Biochemist: The target is quinol monooxygenase YgiN from Prevotella: MVRVNSMFNVKDEADAQQVKQMARQLIEQSRLEEGNLSYDLFQGSTPTCLLFCETWLDNDAFKAHVASQHYTTIMPKIQKLIVGNKDLKIFEYE

The starting nanobody, numbered sequentially, is: EVQLVESGGGVVQPGRSLRLSCAASGFTFSRSKMHWVRQAPGKGLEWIGNIHIYGTARYNPSLKSLVTISRDDSTNTLYLQMNSLRAEDTAIYYCAKAKRLGAGLLGNPSNYYWGKGTLVTVSS

In silico complex, binder last:
């Protein structure tokens, strides 16, 4: 299995809300993917900190996700709102 | 080839329960995410829910109190339990499986294998 945690900040609460709205379709579509076990967007301890938490069956499932129409259409729009660096952690486990 | 055969539909009275089955063949069922979808007369497709290989189901929020999805990997069978049926639950019910990794929205039916469907009619 593959766990993906992606933490990032946005400029303000308005941008955080905009990310949540854009992410609704991304989450819904990703949860329909064959190899997805979970896909969630959480708000961190501050109003501008957000975290994607994902679980995939394997690396092939995650690779297919990154290449998907919903990812390639929506994620670039979300990325334009990110300030600073994104903290991406990927874990492989049994 | 991939085959999905729904059964258990029929005419039922409002307030009753019904269990639908989907017999699957032509693929490794135990390694596949499975979906239930319905189409009411004159309406578009409505996603009911899915179940992944470890048995956790996700549901359309508008239906989640009314339905339960389960799977039996020993018999390659997907189930939909529906409770407290209403006239608006009249529809053709389909089971579905994605053709490929990365397939998303059910709004594009060509990305999925479909069964023939089973008709559920809720009327007095």
């Amino acid at each position: 299995m593959v766990r993906v945690n992606s933490m990032f900040n946005v400029k303000d609460e308005a941008d955080a809300q905009q990310v949540k709205q854009m992410a609704r379709q991304l989450i819904e579509q990703s949860r329909l993917e064959e190899g997805n076990l979970s896909y969630d967007l959480f708000q961190g301890s501050t109003p501008t900190c957000l975290l994607f938490c994902e679980t995939w069956l394997d690396n092939d499932a995650f690779k297919a996700h990154v290449a998907s129409q919903h990812y390639t259409t929506i994620m670039p729009k979300i990325q334009k709102l990110i300030v600073g660096n994104k903290d991406l952690k990927i874990f492989e486990y049994e | 080839e991939v085959q999905l055969v729904e059964s258990g539909g029929g005419v039922v009275q409002p307030g009753r329960s019904l269990r639908l089955s989907c017999a699957a063949s032509g693929f490794t069922f135990s390694r596949s995410k499975m979906h239930w979808v319905r189409q009411a007369p004159g309406k578009g497709l409505e996603w009911i829910g899915n179940i992944h290989i470890y048995g956790t189901a996700r549901y359309n929020p508008s239906l989640k109190s009314l339905v339960t999805i389960s799977r039996d990997d020993s018999t390659n069978t997907l189930y939909l339990q529906m409770n407290s049926l209403r006239a608006e639950d009249t529809a053709i019910y389909y089971c579905a499986k994605a053709k490929r990794l990365g397939a998303g929205l059910l709004g594009n039916p060509s990305n999925y294998y479909w069964g023939k469907g089973t008709l559920v009619t809720v009327s007095s």

All structures, and all verdicts on binding, are computed rather than measured.

What happens when the binder's CDR3 changes leucine 101 to arginine and glycine 102 to tyrosine?

Structural biologist: Leu101 rests against target Glu34, Asp60 and Ala64, while Gly102 grazes target Glu33, Ala64, Ser68 and His70. The predicted effect is strongly negative. No reliable binding arrangement emerges, and neither substitution can be blamed alone.

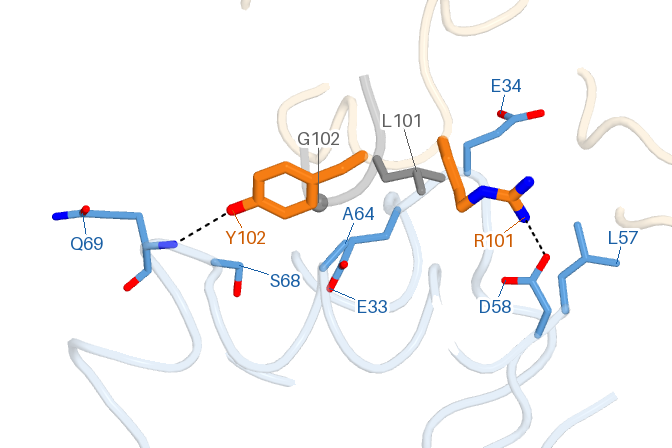
Leucine 101 to arginine and glycine 102 to tyrosine, old side chains gray and new orange, with target Glu34, Ala64 and Ser68 in blue. Each close-up shows one of several predicted models, with close polar atoms joined by dashes; only those that persist from model to model count as bonds in the text.

Biochemist: And histidine 52 to tyrosine, in CDR2?

Structural biologist: His52 touches target Leu37. The variant is predicted to bind more tightly and becomes the baseline. Tyr52 lies along target Gly35, Asn36 and Leu37 and hydrogen-bonds to the Gly35 backbone, so its longer reach probably suits this loop.

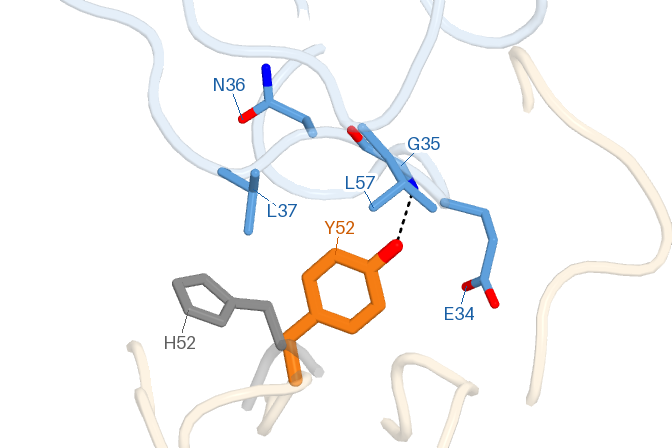
Histidine 52 to tyrosine, beside target Gly35, Asn36 and Leu37.

Biochemist: What about tyrosine 52 to arginine?

Structural biologist: Giving up the ring along that loop has a negative predicted effect, so tyrosine stays. Arg52 touches target Leu37 and bonds to its backbone, but apparently covers the loop less well.

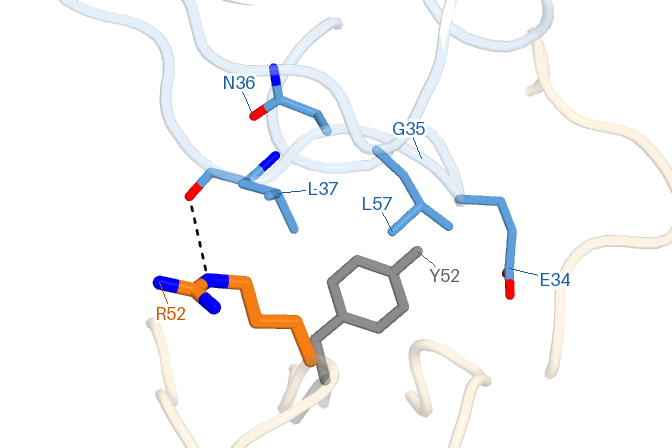
Tyrosine 52 to arginine, beside target Gly35, Asn36 and Leu37.

Biochemist: How does serine 32 to lysine fare, in CDR1?

Structural biologist: Ser32 only brushes target Glu34. The predicted effect is positive, and Lys32 joins the baseline. It hardly touches Glu34 either, but binder Tyr52 now contacts and hydrogen-bonds to that glutamate, suggesting an indirect benefit, perhaps helped by the opposite charges.

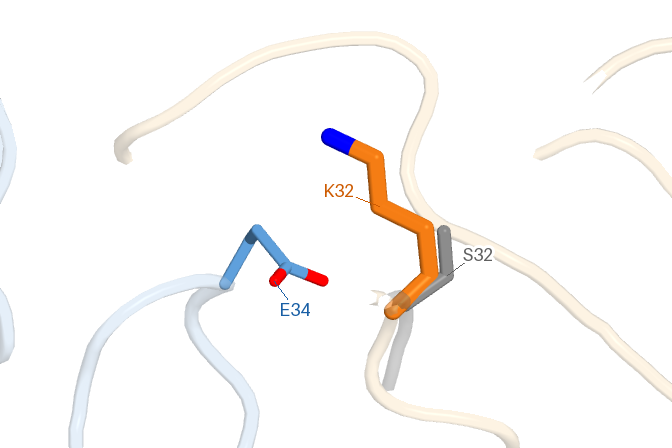
Serine 32 to lysine, near target Glu34.

Biochemist: And leucine 101 to lysine?

Structural biologist: In this baseline, Leu101 sits against target Glu34 and Asp60. Predicted binding is much weaker, with no dependable placement of the binder. Acidic neighbours alone do not seem to make a site suit lysine.

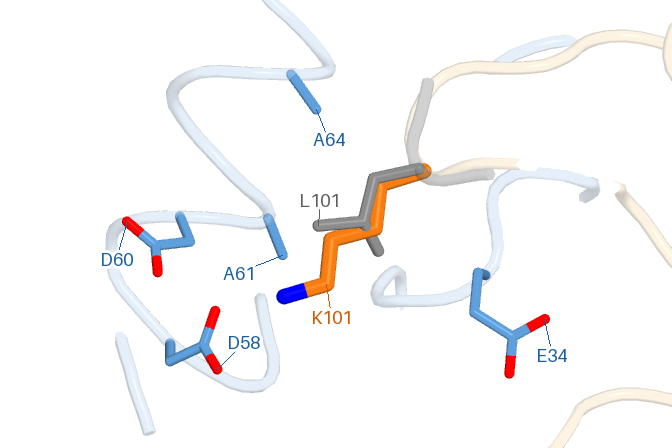
Leucine 101 to lysine, near target Glu34, Asp60 and Ala64.

Biochemist: What does histidine 35 to serine do?

Structural biologist: His35, in CDR1, meets Leu32 on a target helix. The predicted effect is strongly negative, and the complex becomes uncertain. Serine may be too small to cover that leucine.

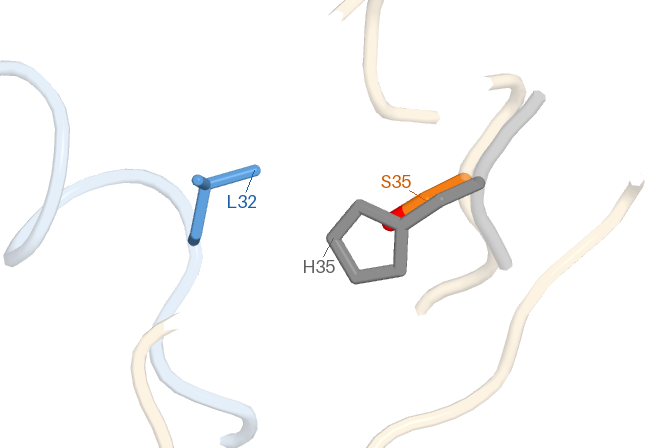
Histidine 35 to serine, beside target Leu32.

Biochemist: And arginine 58 to aspartate, in CDR2?

Structural biologist: Arg58 leans on target Arg31 despite their like charges. The variant is predicted to bind more weakly. Binder Asn50 gains a bond to that residue's backbone, but short Asp58 scarcely reaches it, so lost packing may outweigh the better charge match.

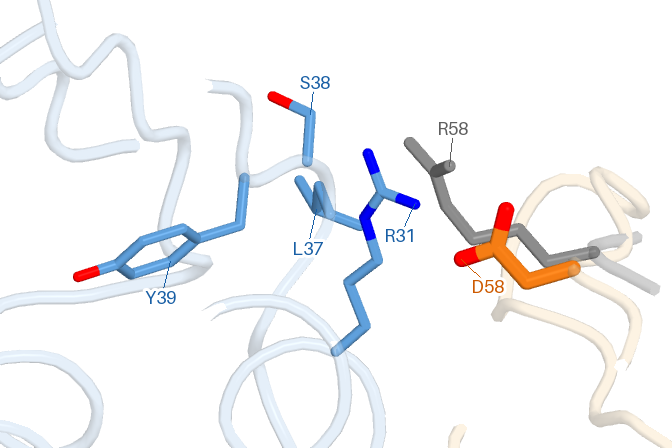
Arginine 58 to aspartate, near target Arg31.

Biochemist: What about alanine 98 to valine with tyrosine 112 to phenylalanine, in CDR3?

Structural biologist: Ala98 skims target Glu34, and Tyr112 hydrogen-bonds to the backbone of target Leu32. Predicted binding falls sharply. Phe112 lacks the hydroxyl for that bond, and Val98 only grazes Leu32. Either the missing bond or valine's bulk could be responsible.

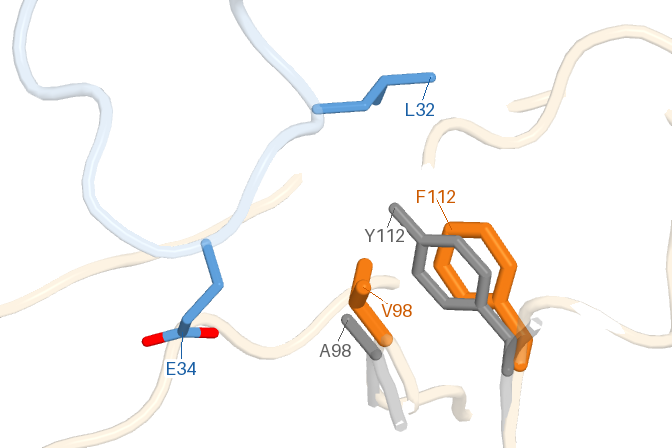
Alanine 98 to valine and tyrosine 112 to phenylalanine, near target Leu32 and Glu34.

Biochemist: And leucine 101 to glutamine?

Structural biologist: Replacing the leucine against target Glu34 and Asp60 again has a strongly negative predicted effect, leaving no trustworthy arrangement. Since neutral glutamine also fares poorly, leucine's hydrophobic, branched shape is probably what matters.

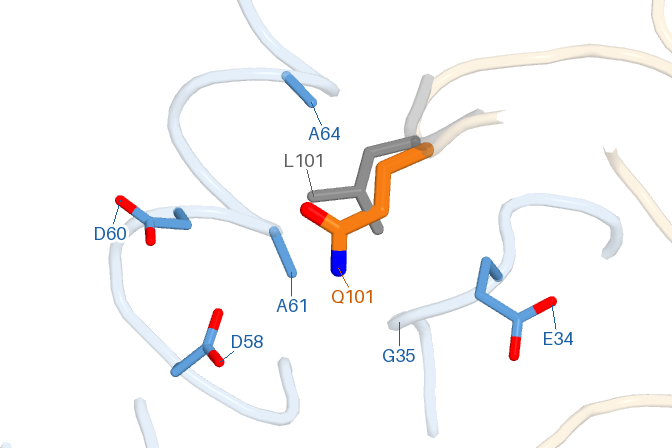
Leucine 101 to glutamine, near target Glu34, Asp60 and Ala64.

Biochemist: How about glycine 107 to serine, in CDR3?

Structural biologist: The Gly107 backbone hydrogen-bonds to target Gln29. Predicted binding is essentially unchanged, so the baseline keeps glycine. Ser107 also bonds to Gln29, plausibly an even trade.

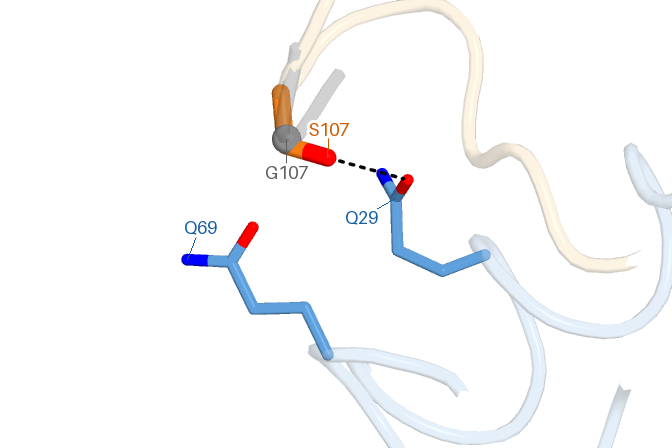
Glycine 107 to serine, near target Gln29 and Gln69.

Biochemist: What if a trial pairs tyrosine 52 to glycine with leucine 101 to lysine?

Structural biologist: Tyr52 spans target Glu34 through Leu37, and Leu101 meets target Glu34 and Asp60. The pair is predicted to bind far more weakly. Gly52 holds no lasting contact and Lys101 makes only glancing ones. Lysine is already damaging alone, so glycine's share is unclear.

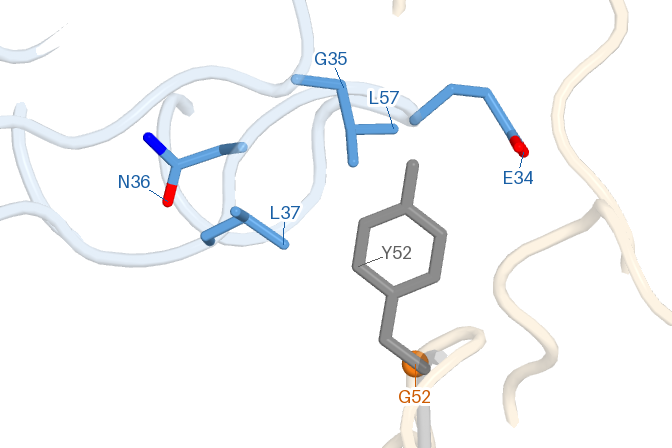
Tyrosine 52 to glycine, beside target Glu34 through Leu37.

Biochemist: And the binder's arginine 31 to asparagine, with glycine 104 to aspartate?

Structural biologist: Binder Arg31 lightly touches target Glu34, as Gly104 does target Gln29 and His70. The predicted effect is strongly negative. Asp104 gains a hydrogen bond to His70, but binder Leu106 loses Gln29. Making the binder more negative near an acidic surface may hurt, though the substitutions are not separated.

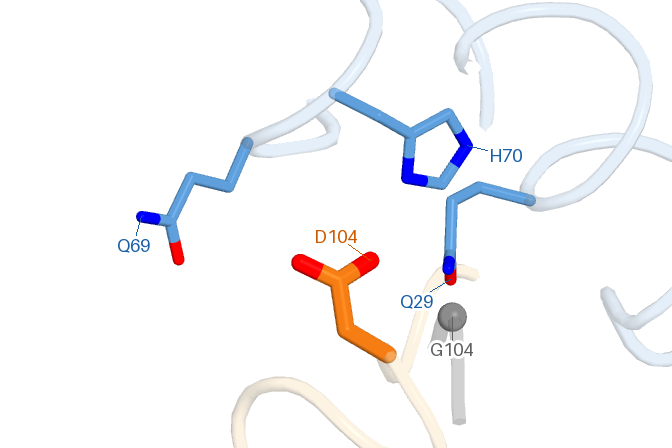
Glycine 104 to aspartate, near target Gln29 and His70.

Biochemist: What comes of leucine 105 to arginine, in CDR3?

Structural biologist: Leu105 bonds through its backbone to target Gln29. Much weaker binding is predicted, with no convincing complex. A long, charged side chain may be hard to accommodate near target Leu32.

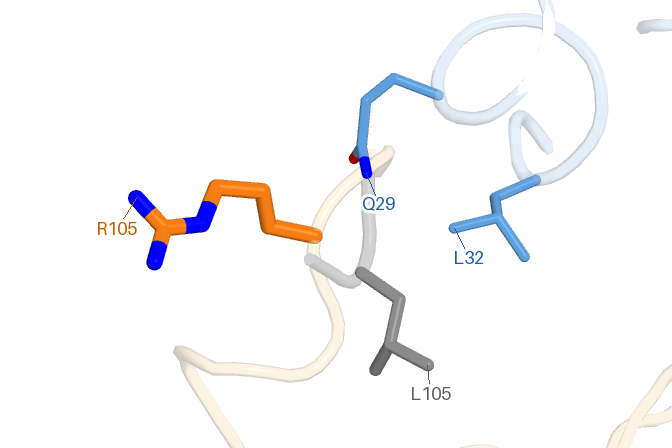
Leucine 105 to arginine, near target Gln29 and Leu32.

Biochemist: And tyrosine 54 to phenylalanine with threonine 56 to isoleucine, in CDR2?

Structural biologist: Tyr54 rests on target Met1, while Thr56 has no consistent partner. The predicted effect is positive, and both substitutions enter the baseline. Phe54 keeps Met1, and Ile56 reaches target Leu37. Added hydrophobic contact is a plausible reason, but neither earns the credit alone.

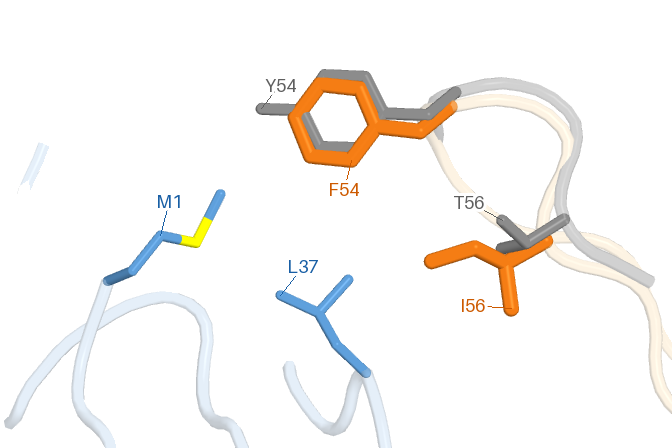
Tyrosine 54 to phenylalanine and threonine 56 to isoleucine, beside target Met1 and Leu37.

Biochemist: What about glycine 102 to lysine?

Structural biologist: Gly102 just brushes target Glu33, Ala64, Ser68 and His70. The variant is predicted to bind much more weakly and cannot be placed reliably. There is probably too little room for lysine.

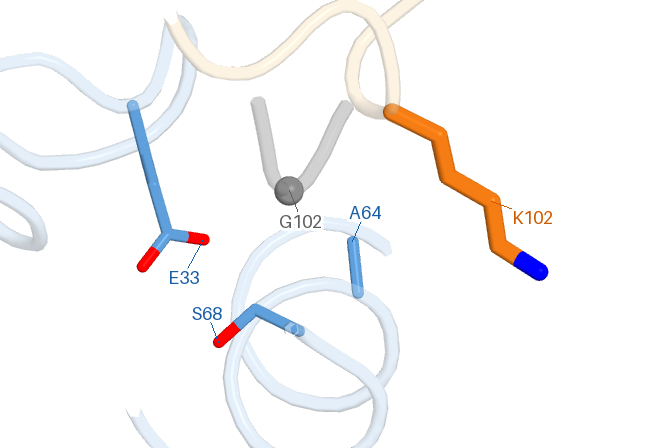
Glycine 102 to lysine, near target Glu33, Ala64 and Ser68.

Biochemist: And the binder's arginine 31 to asparagine, with phenylalanine 54 to isoleucine?

Structural biologist: Binder Arg31 grazes target Glu34, and Phe54 covers target Met1. The predicted effect is large and negative. Ile54 loses Met1, and binder Tyr52 loses its hydrogen bonds. The ring at 54 may steady CDR2, but Asn31 appears in both this setback and an earlier one, so it could also be responsible.

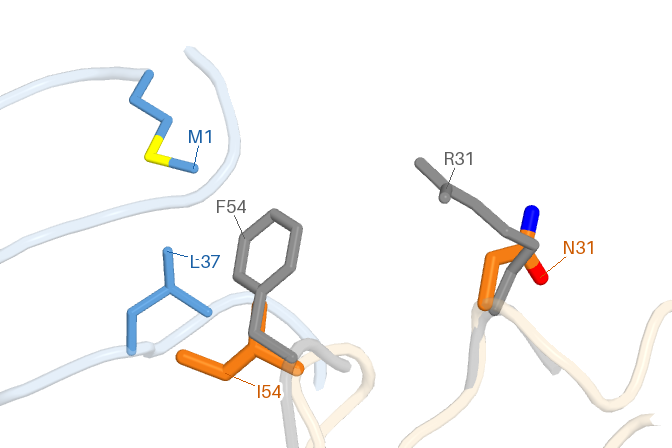
Phenylalanine 54 to isoleucine and arginine 31 to asparagine, with target Met1 and Leu37.

Biochemist: How does glycine 102 to asparagine fare?

Structural biologist: Gly102 makes only those faint contacts around target Ala64 and Ser68. Predicted binding drops steeply. Asn102 presses against both and bonds to the Ala64 backbone, while binder Tyr52 trades its hydrogen bonds for one to the target Glu34 backbone. A side chain here may push the binder out of position.

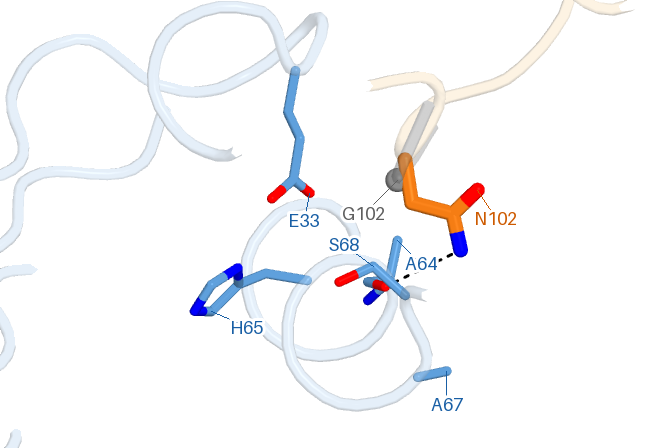
Glycine 102 to asparagine, near target Glu33, Ala64 and Ser68.

Biochemist: And leucine 105 to methionine?

Structural biologist: Leu105 now only skims target Gln29 and Leu32. The predicted effect is about neutral, so leucine stays. The Met105 backbone bonds to Gln29, while binder Leu106 loses Leu32. Another hydrophobic residue seems tolerable where arginine is not.

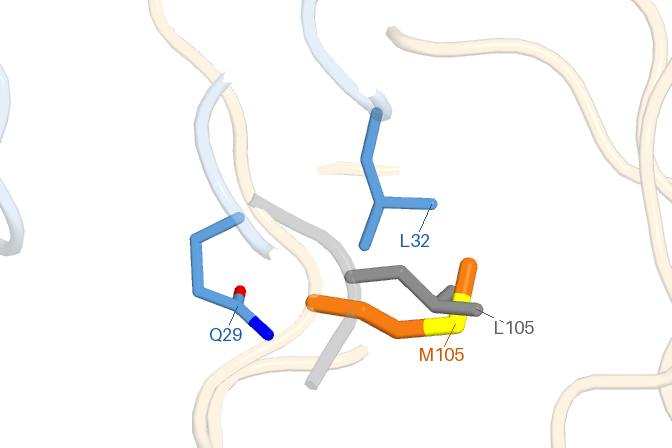
Leucine 105 to methionine, near target Gln29 and Leu32.

Biochemist: What does tyrosine 52 to phenylalanine do?

Structural biologist: Tyr52 lines the target loop, hydrogen-bonding to Glu34 and the Gly35 backbone. The variant is predicted to bind more weakly. Phe52 keeps contact with target Gly35, Asn36 and Leu37 but makes neither bond, which suggests the hydroxyl itself contributes.

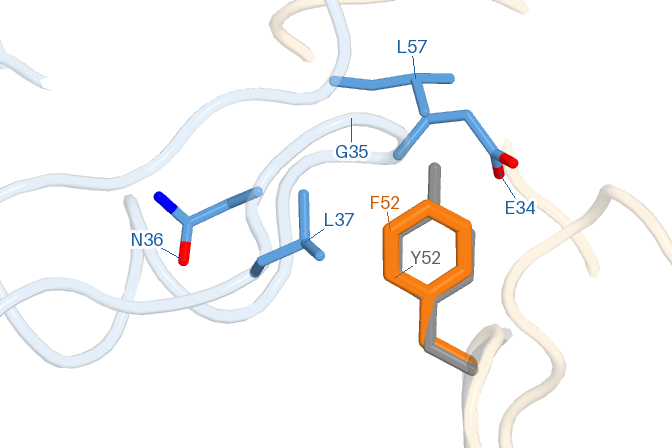
Tyrosine 52 to phenylalanine, beside target Glu34 through Leu37.

Biochemist: Which design is best overall?

Structural biologist: It carries serine 32 to lysine, histidine 52 to tyrosine, tyrosine 54 to phenylalanine and threonine 56 to isoleucine, and is predicted to bind far more tightly than the start. Its sequence is: EVQLVESGGGVVQPGRSLRLSCAASGFTFSRKKMHWVRQAPGKGLEWIGNIYIFGIARYNPSLKSLVTISRDDSTNTLYLQMNSLRAEDTAIYYCAKAKRLGAGLLGNPSNYYWGKGTLVTVSS

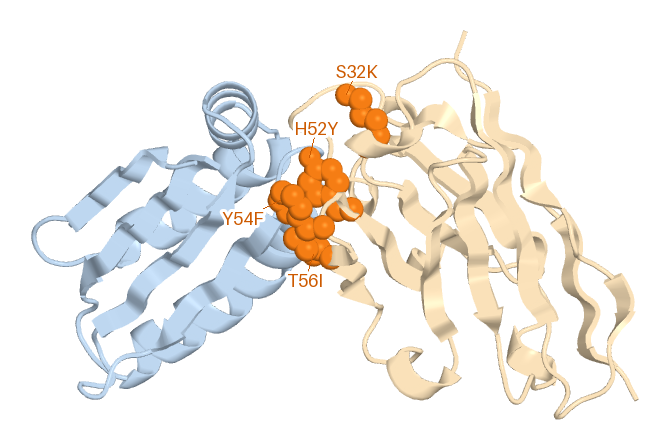
The final complex, target pale blue and binder pale orange, with side chains that differ from the start as orange spheres.

Biochemist: So what does this target want from a binder?

Structural biologist: The predictions favor tyrosine at binder position 52, offering both ring and hydroxyl to the target's Glu34 loop, with hydrophobic Ile53, Phe54 and Ile56 covering target Leu37 and Met1. They also favor lysine at binder position 32, leucine at 101 and glycine at 102.

On the target helix, Leu32 is enclosed by binder His35, Trp47 and Leu106, with Tyr112 bonding to its backbone, while binder Arg58 lies against target Arg31. Binder Lys33 anchors to the neighbouring target backbone, though no trial varies it.

The predictions argue against polar or charged residues at binder position 101, added bulk at 102, arginine at 105, and shortening residues 35 or 58. A matching charge or a new hydrogen bond is not expected to help much here if it costs the existing fit.